# Reshaping a nanobody against an IS110 family transposase

A methionine sat on a helix of our target, an IS110 family transposase, offering a flexible, oily side chain to a binder. The same site held a tyrosine, a histidine, several aliphatic residues and charges of both signs.

Here is the target: LDDNSPSKNDIKDAKVIAQLVKDGRYSVPNLLESVYAELRQGMTIHGWLTERLNRTKAKVHNWLDRYFPEFTDVFKSWEGQAALQVLSWKPLPYQLAGMNDDTILHEIKQGASRGVGPARVRDLKEAARTSMGIGTGARMAERELYLLLQEYHQLVQDIQRLEEELTELIQPIPG

And here is the starting nanobody: DVQLVESGGGLVQPGGSLRLSCAASESLFNYFLMAWYRQGPGEQRELVAVILRNGLTLYADSVKGRFTISRDNAKNMVYLLMSNLRPEDTAVYYCNRNDREPWGQGTQVTVSS

Structure prediction before any mutation:
């Protein structure tokens, strides 16, 4: 009658639990429901963030249509690194049209060293010089885009972190 | 919003197999995960299988080893291959992204002698 072997029972219980997890059986009543609960809520959060990101992207597109419609003739996607560098720095046509080419090229290369050269800078400046975008309300236009891009970057970051968490939640335990 | 159309359901004998299909109205590259759910008579909708964009999968224990989820992001299709079907698998099956509206009409699977 050896009732005083709790360390043996604890080790045996831990080994049994580990074997059940490796066999997938332990997860049925408690671990599986916990993973499903976390996954269901994470999927809900992911949906909220994705919908908000899509709305933010639409607002950036509408901003470009109003203030710098030619921008997407120069950069096929405003979400590219070079394009975002310009939009976060000097997004309005009048800010770029008279600026020195080397200054613009230097700034763009801070964030995107490939795919941008003097020709792209000349195209950007010509688009700015001949822009049909709204030329008034520049201070609030700049403020609006700054806030939109701040939200855009935060949402991209939050979604990436959540996707990493959900991926880890689902990954099997190495055996 | 995406439209999701489930198909491939039907009446089968116990032990039989079915392949369910889900056609999406847009490219699935935009969706981090896709999933199959089912709702039996008088029951709540339950998660059956999940597949992430990178191909990782998760299955409810009740279907593990019998069901296989797959996705073809370029063809906008999600599939559920069901084998060794049992009467308790009888349900309306739905595919969805992120457990949210809109839901499709689903496809009925009935497993009976």
């Amino acid at each position: 009658l050896d009732d005083n072997s709790p360390s043996k029972n604890d080790i045996k219980d831990a080994k049994v639990i580990a074997q059940l997890v490796k066999d997938g059986r332990y997860s049925v009543p408690n671990l599986l429901e916990s993973v499903y609960a976390e996954l269901r809520q994470g999927m809900t959060i992911h949906g909220w963030l994705t919908e908000r990101l899509n709305r933010t992207k639409a607002k950036v597109h509408n901003w470009l249509d109003r203030y710098f419609p030619e921008f997407t003739d120069v950069f096929k996607s405003w979400e590219g690194q070079a394009a975002l560098q310009v939009l976060s720095w000097k997004p309005l046509p009048y800010q770029l049209a008279g600026m020195n080419d080397d200054t613009i090229l230097h700034e763009i290369k801070q964030g995107a060293s490939r795919g941008v050269g003097p020709a792209r800078v000349r195209d950007l400046k010509e688009a700015a010089r001949t822009s049909m975008g709204i030329g008034t309300g520049a201070r609030m236009a700049e403020r609006e885009l700054y806030l939109l891009l701040q939200e855009y970057h935060q949402l991209v970051q939050d979604i990436q972190r959540l996707e990493e968490e959900l991926t880890e939640l689902i990954q099997p335990i190495p055996g | 919003d995406v439209q999701l159309v489930e198909s491939g359901g039907g009446l089968v004998q116990p032990g039989g197999s079915l392949r369910l299909s889900c056609a999406a109205s847009e490219s699935l590259f935009n969706y981090f995960l896709m999933a199959w759910y089912r709702q039996g008579p008088g029951e709540q909708r339950e998660l059956v299988a999940v597949i992430l964009r990178n191909g990782l999968t998760l299955y409810a224990d009740s279907v593990k080893g019998r069901f296989t989820i797959s996705r073809d992001n370029a063809k906008n299709m999600v599939y559920l291959l069901m084998s060794n079907l049992r009467p308790e698998d009888t349900a309306v099956y739905y595919c969805n992204r992120n457990d949210r509206e809109p839901w499709g009409q689903g496809t009925q699977v009935t497993v009976s002698s």

Every structure and outcome here was computed, and none was checked by experiment. Numbering runs sequentially along each chain, without an antibody scheme. Each mutant was made from the best binder so far, the template.

## 1. L33→R/L56→I

Relative to the template, L33→R/L56→I made a far poorer predicted binder. In CDR1, L33 had rested on the target's methionine, M43, and in CDR2, L56 had met target Q171. The mutant could not be placed reliably. Perhaps a charge suited that oily surface badly, though neither mutation was tested alone.

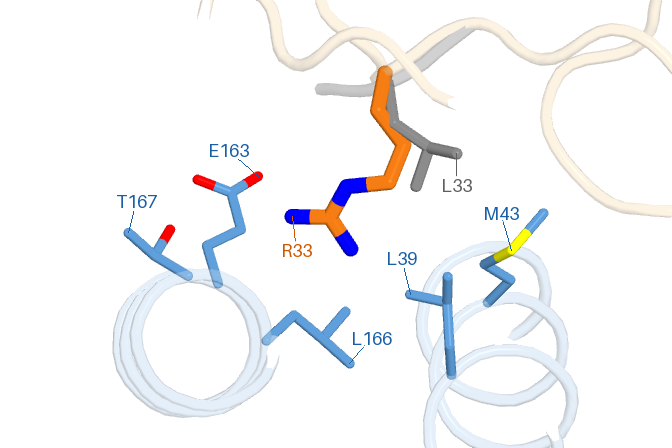
L33→R near target L39, M43 and L166, with the old side chain gray, the new one orange and the target's residues blue. The close-ups each come from a single predicted structure, whose polar contacts are dashed; the text follows the consensus of the predictions, so the two can differ.

## 2. F32→H/R100→K

Let's talk about F32→H/R100→K. It badly hurt predicted binding. CDR1's F32 had lain against target H46, E163 and L166, while CDR3's R100 had formed a salt bridge with target E51. No convincing complex emerged. Histidine is more polar than phenylalanine and lysine offers fewer hydrogen bonds than arginine, so either might have mattered.

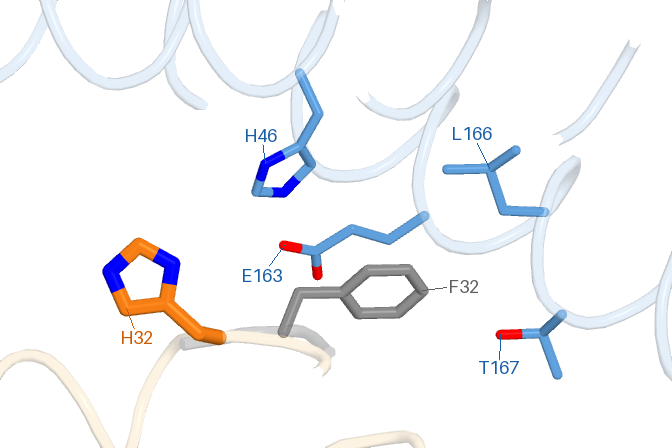
F32→H beside target H46, E163 and L166.

## 3. L33→I/N98→I

Predicted affinity after L33→I/N98→I improved. I33 kept the contact with target M43. In CDR3, N98 had only grazed the surface, whereas I98 settled against target L39, R40 and M43, plausibly a better match for their nonpolar atoms. The binder shifted, and target Y36 traded a hydrogen bond with the binder's Y59 backbone for one with framework Y37. This became the template.

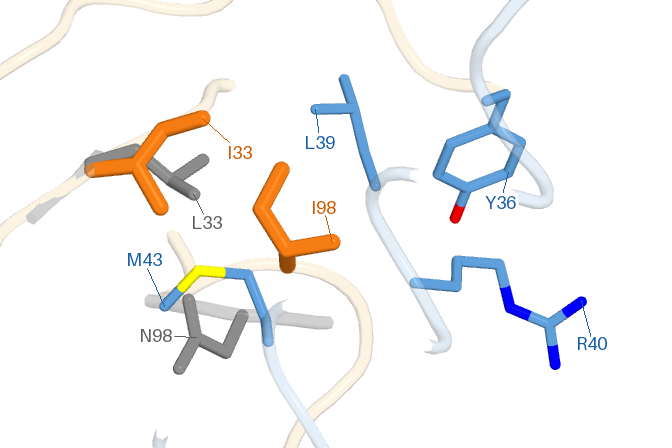
N98→I and L33→I with target Y36, L39, R40 and M43.

## 4. F32→Y/Y59→D/D99→N

With F32→Y/Y59→D/D99→N, the binder was predicted to hold far more loosely, and its position was uncertain. Tyrosine added a hydroxyl to the ring facing target M43 and L166, and asparagine removed the charge paired with target R40. Either could have hurt, as could the new charge at CDR2 position 59, whose backbone had bonded to target N30.

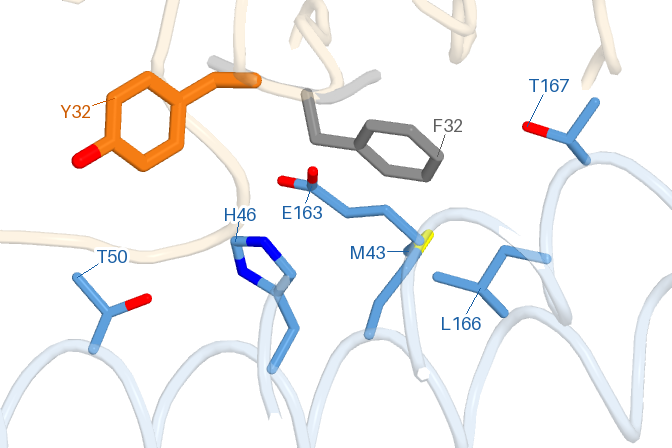
F32→Y among target M43, H46, E163 and L166.

## 5. F29→E/L56→T/L58→S

The F29→E/L56→T/L58→S mutant was modelled to bind more strongly than the template. In CDR2, L58 had touched target L31, L32 and I170. S58 stayed against I170 and hydrogen-bonded to its backbone, a possible source of the gain. T56 retained target Q171, while position 29 made no lasting contact before or after. All three mutations were carried forward.

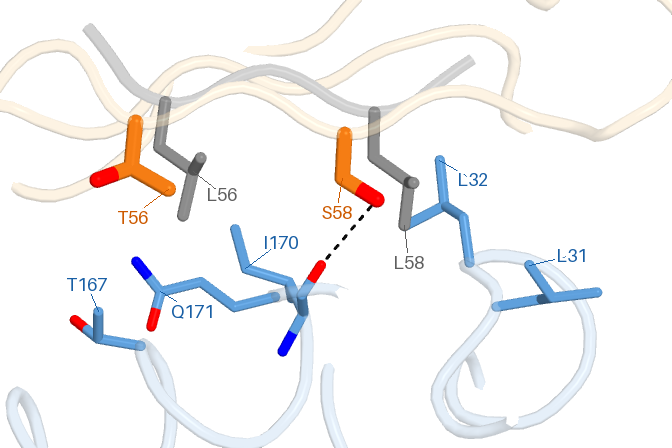
L58→S and L56→T near target L31, L32, I170 and Q171.

## 6. S58→P/I98→L

Compared with the template, S58→P/I98→L gave a much poorer predicted binder. Proline, which cannot donate a hydrogen bond, lost the link to target I170 and met I173 instead. L98 kept target L39 and M43 but missed R40. The binder also moved, breaking its Y37 bond to target Y36.

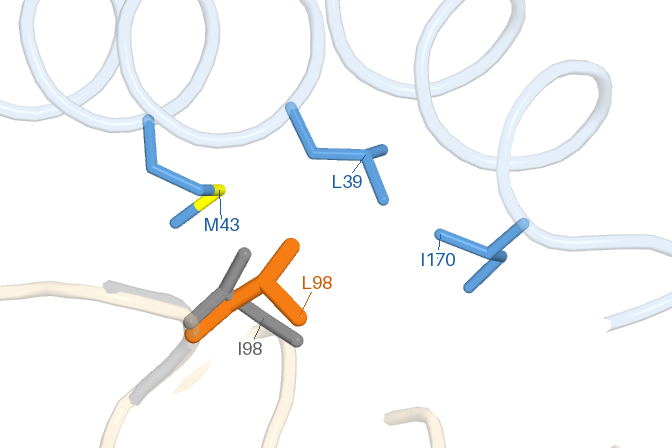
I98→L with target L39, M43 and I170.

## 7. F32→M/S58→R/I98→V

Consider F32→M/S58→R/I98→V, which greatly harmed predicted binding. M32 and V98 kept their predecessors' partners, and R58 bonded to the target backbone at L169 and I170. Binder I33 lost target L39, and framework D61 lost a bond to target E33, but the contacts hardly explained so large a drop.

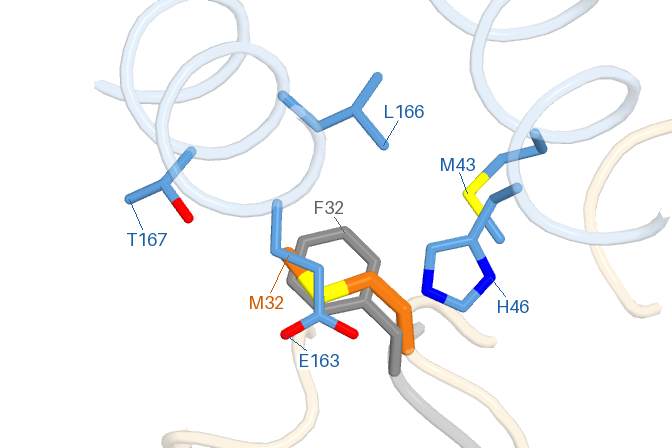
F32→M beside target M43, H46, E163 and L166.

## 8. F32→L/I98→V

Computed affinity after F32→L/I98→V was reduced. L32 kept target E163 and L166, exchanging M43 for H46 and L162, while V98 added target Y36. Both side chains were smaller, so they may have touched their neighbors without filling the space as well.

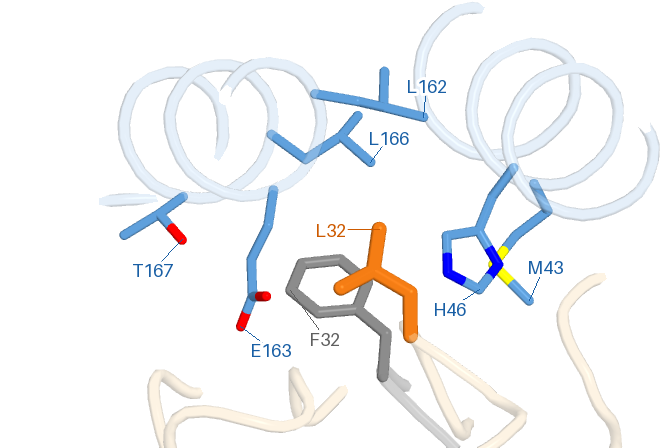
F32→L among target H46, L162, E163 and L166.

## 9. L52→A/R53→K

Once L52→A/R53→K was introduced into CDR2, the binder was expected to hold about as before. Alanine gave up most of leucine's packing against target T167 and I170, and lysine dropped the salt bridge to target E163. Those contacts seemed dispensable, or were offset as binder I33 and V50 reached I170. The template stayed.

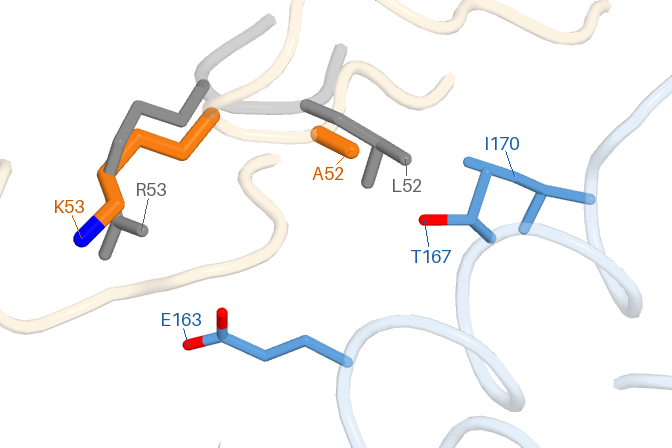
L52→A and R53→K near target E163, T167 and I170.

## 10. F32→G/L52→Y/Y59→F

The F32→G/L52→Y/Y59→F mutant was predicted to bind far less strongly, and no dependable arrangement was found. Glycine removed the ring that had covered target M43, E163 and L166, while tyrosine may have crowded target T167 and I170. Binder Y59 had merely brushed target L32.

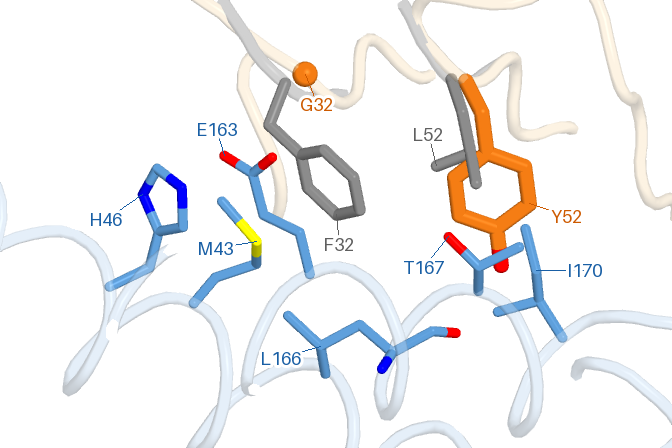
F32→G and L52→Y with target M43, L166, T167 and I170.

## 11. L52→T/R97→Y

Against the template, L52→T/R97→Y made a better predicted binder. T52 largely withdrew from target T167 and I170, and CDR3 position 97 only skimmed target M43 in either form. The benefit may have been indirect: binder N30 reached target T50, V50 met target I170, and F32 exchanged target M43 for H46. Both mutations entered the template.

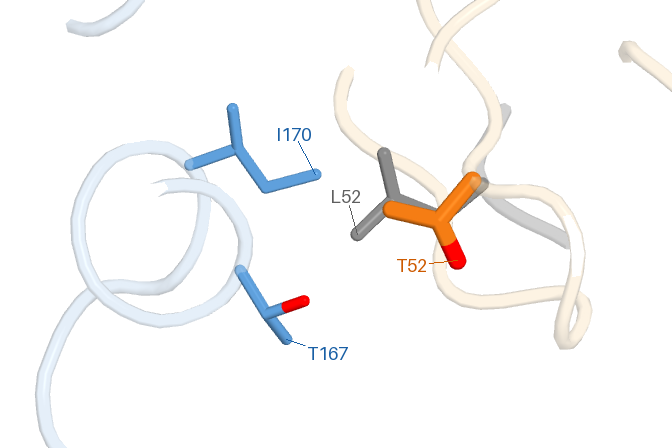
L52→T beside target T167 and I170.

## 12. N30→V/T52→V

Now take N30→V/T52→V. It hurt modelled binding. In CDR1, V30 lost asparagine's contact with target T50. V52, with a methyl in place of threonine's hydroxyl, leaned on target I170, but binder T56 came away from it. Polar side chains may have suited one or both positions better.

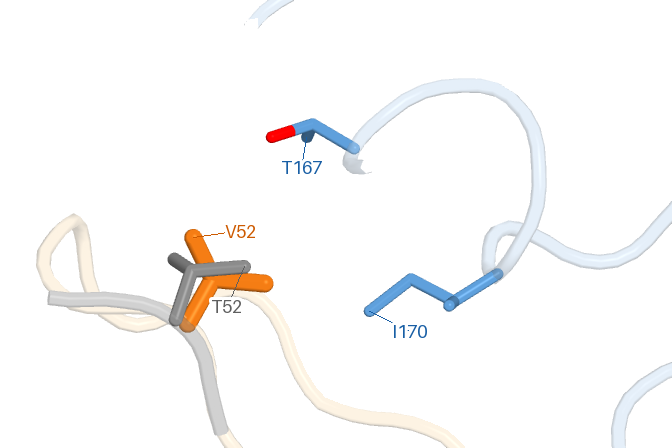
T52→V beside target T167 and I170.

## 13. F32→V/Y97→F/D99→Q

Expected affinity after F32→V/Y97→F/D99→Q fell sharply, leaving no trustworthy complex. Valine was probably too short to span target H46, E163 and L166, and neutral glutamine could not form a salt bridge with target R40. Binder Y97 had had little direct contact to lose.

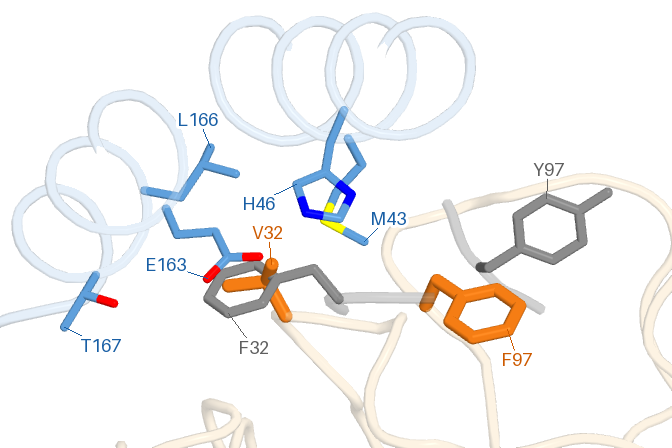
F32→V and Y97→F with target M43, H46, E163 and L166.

## 14. N30→T/Y31→W/F32→I

With N30→T/Y31→W/F32→I in CDR1, the binder's predicted grip was far looser. T30 scarcely reached target T50, and W31, like tyrosine, only grazed target M43. I32 gained M43 but lost target L166, suggesting that a branched side chain could not cover the same surface as a flat ring.

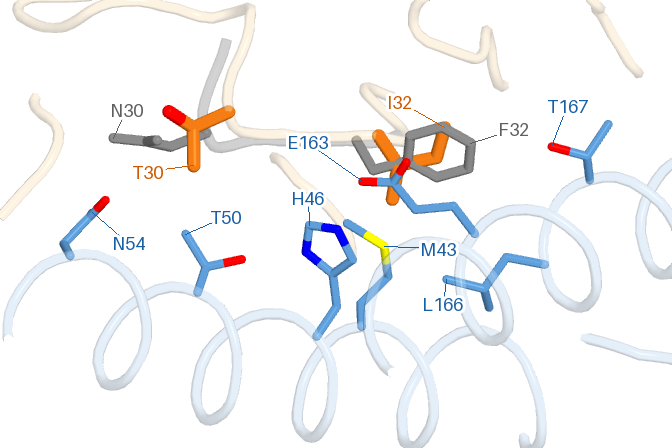
F32→I and N30→T near target M43, H46, T50 and L166.

## 15. F32→Y/V50→I/D99→Q

The F32→Y/V50→I/D99→Q mutant was computed to bind much less strongly. Y32 added hydrogen bonds to target T167 and the E163 backbone, and CDR2's I50 stayed on target I170. Q99, however, swapped the salt bridge with target R40 for a hydrogen bond to T44. The binder shifted, losing contacts with target N30, L32 and Q171. The new bonds apparently did not repay those losses.

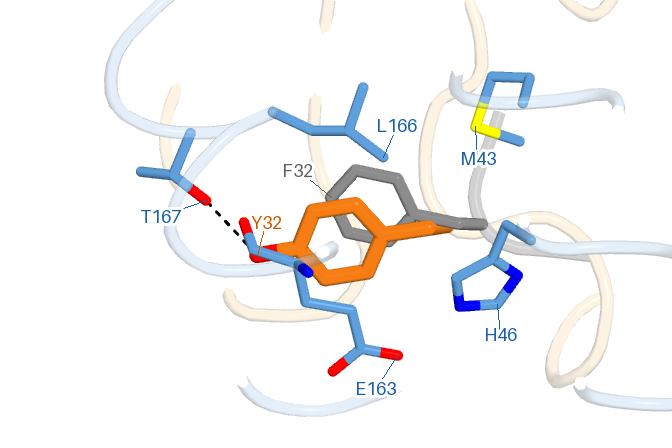
F32→Y with target H46, E163, L166 and T167.

## 16. Y97→R/I98→N

Relative to the template, Y97→R/I98→N, which restored two starting residues, made a far poorer predicted binder. R97 had no stable partner. N98 touched target L39 and M43 and bonded to the L39 backbone, but left R40. The binder moved, losing its contact with target T50 and its hydrogen bond to Y36. Again, this patch seemed to prefer isoleucine.

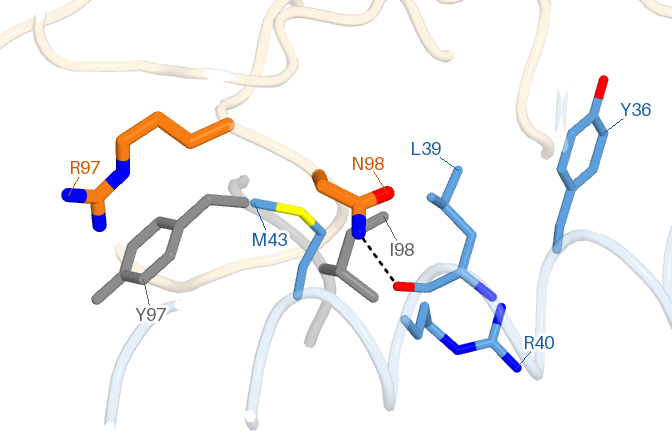
I98→N and Y97→R near target Y36, L39, R40 and M43.

## 17. R53→S/T56→A

Let's turn to R53→S/T56→A. It left predicted binding about unchanged. Serine lost the salt bridge to target E163, and alanine kept only a light touch on target T167, I170 and Q171. Binder I33 reached target L166 and the T57 backbone bonded to target Q171, perhaps compensating. The template was retained.

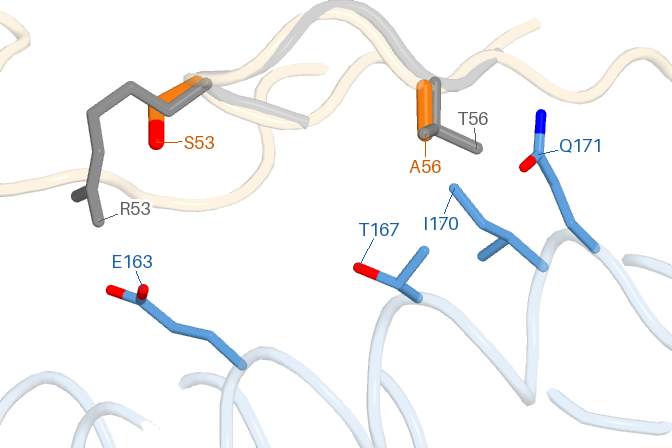
T56→A and R53→S with target E163, T167, I170 and Q171.

## What this target wanted

The best design was mutant 11, carrying F29→E/L33→I/L52→T/L56→T/L58→S/R97→Y/N98→I. It was predicted to bind far better than the start, with a confidently modelled interface.

Its sequence was: DVQLVESGGGLVQPGGSLRLSCAASESLENYFIMAWYRQGPGEQRELVAVITRNGTTSYADSVKGRFTISRDNAKNMVYLLMSNLRPEDTAVYYCNYIDREPWGQGTQVTVSS

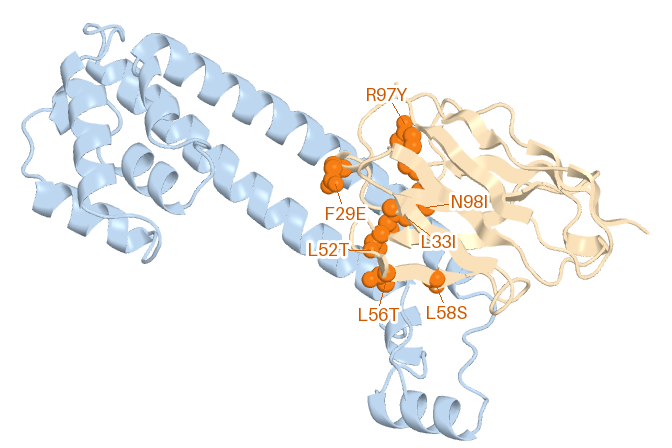
The final complex, with the target pale blue, the binder pale orange and side chains that differ from the start as orange spheres.

Mutations always came in groups, so each preference remained an inference. The predictions favored a hydrophobic center of the proper shape: binder F32 against target H46, E163 and L166, binder I33 on target M43, and binder I98 across target L39, R40 and M43. Around it, they favored polar links from binder D99 to target R40, binder Y37 to target Y36, and binder S58 to the target's I170 backbone. Small polar residues suited binder positions 30, 52 and 56, while the binder's R53 salt bridge appeared optional.

The predictions argued against a charge at binder position 33, proline or arginine at 58, and a neutral residue at 99. Above all, they favored keeping the binder's F32 and I98, since every mutant that replaced either fared worse, even when the substitute was a close chemical relative.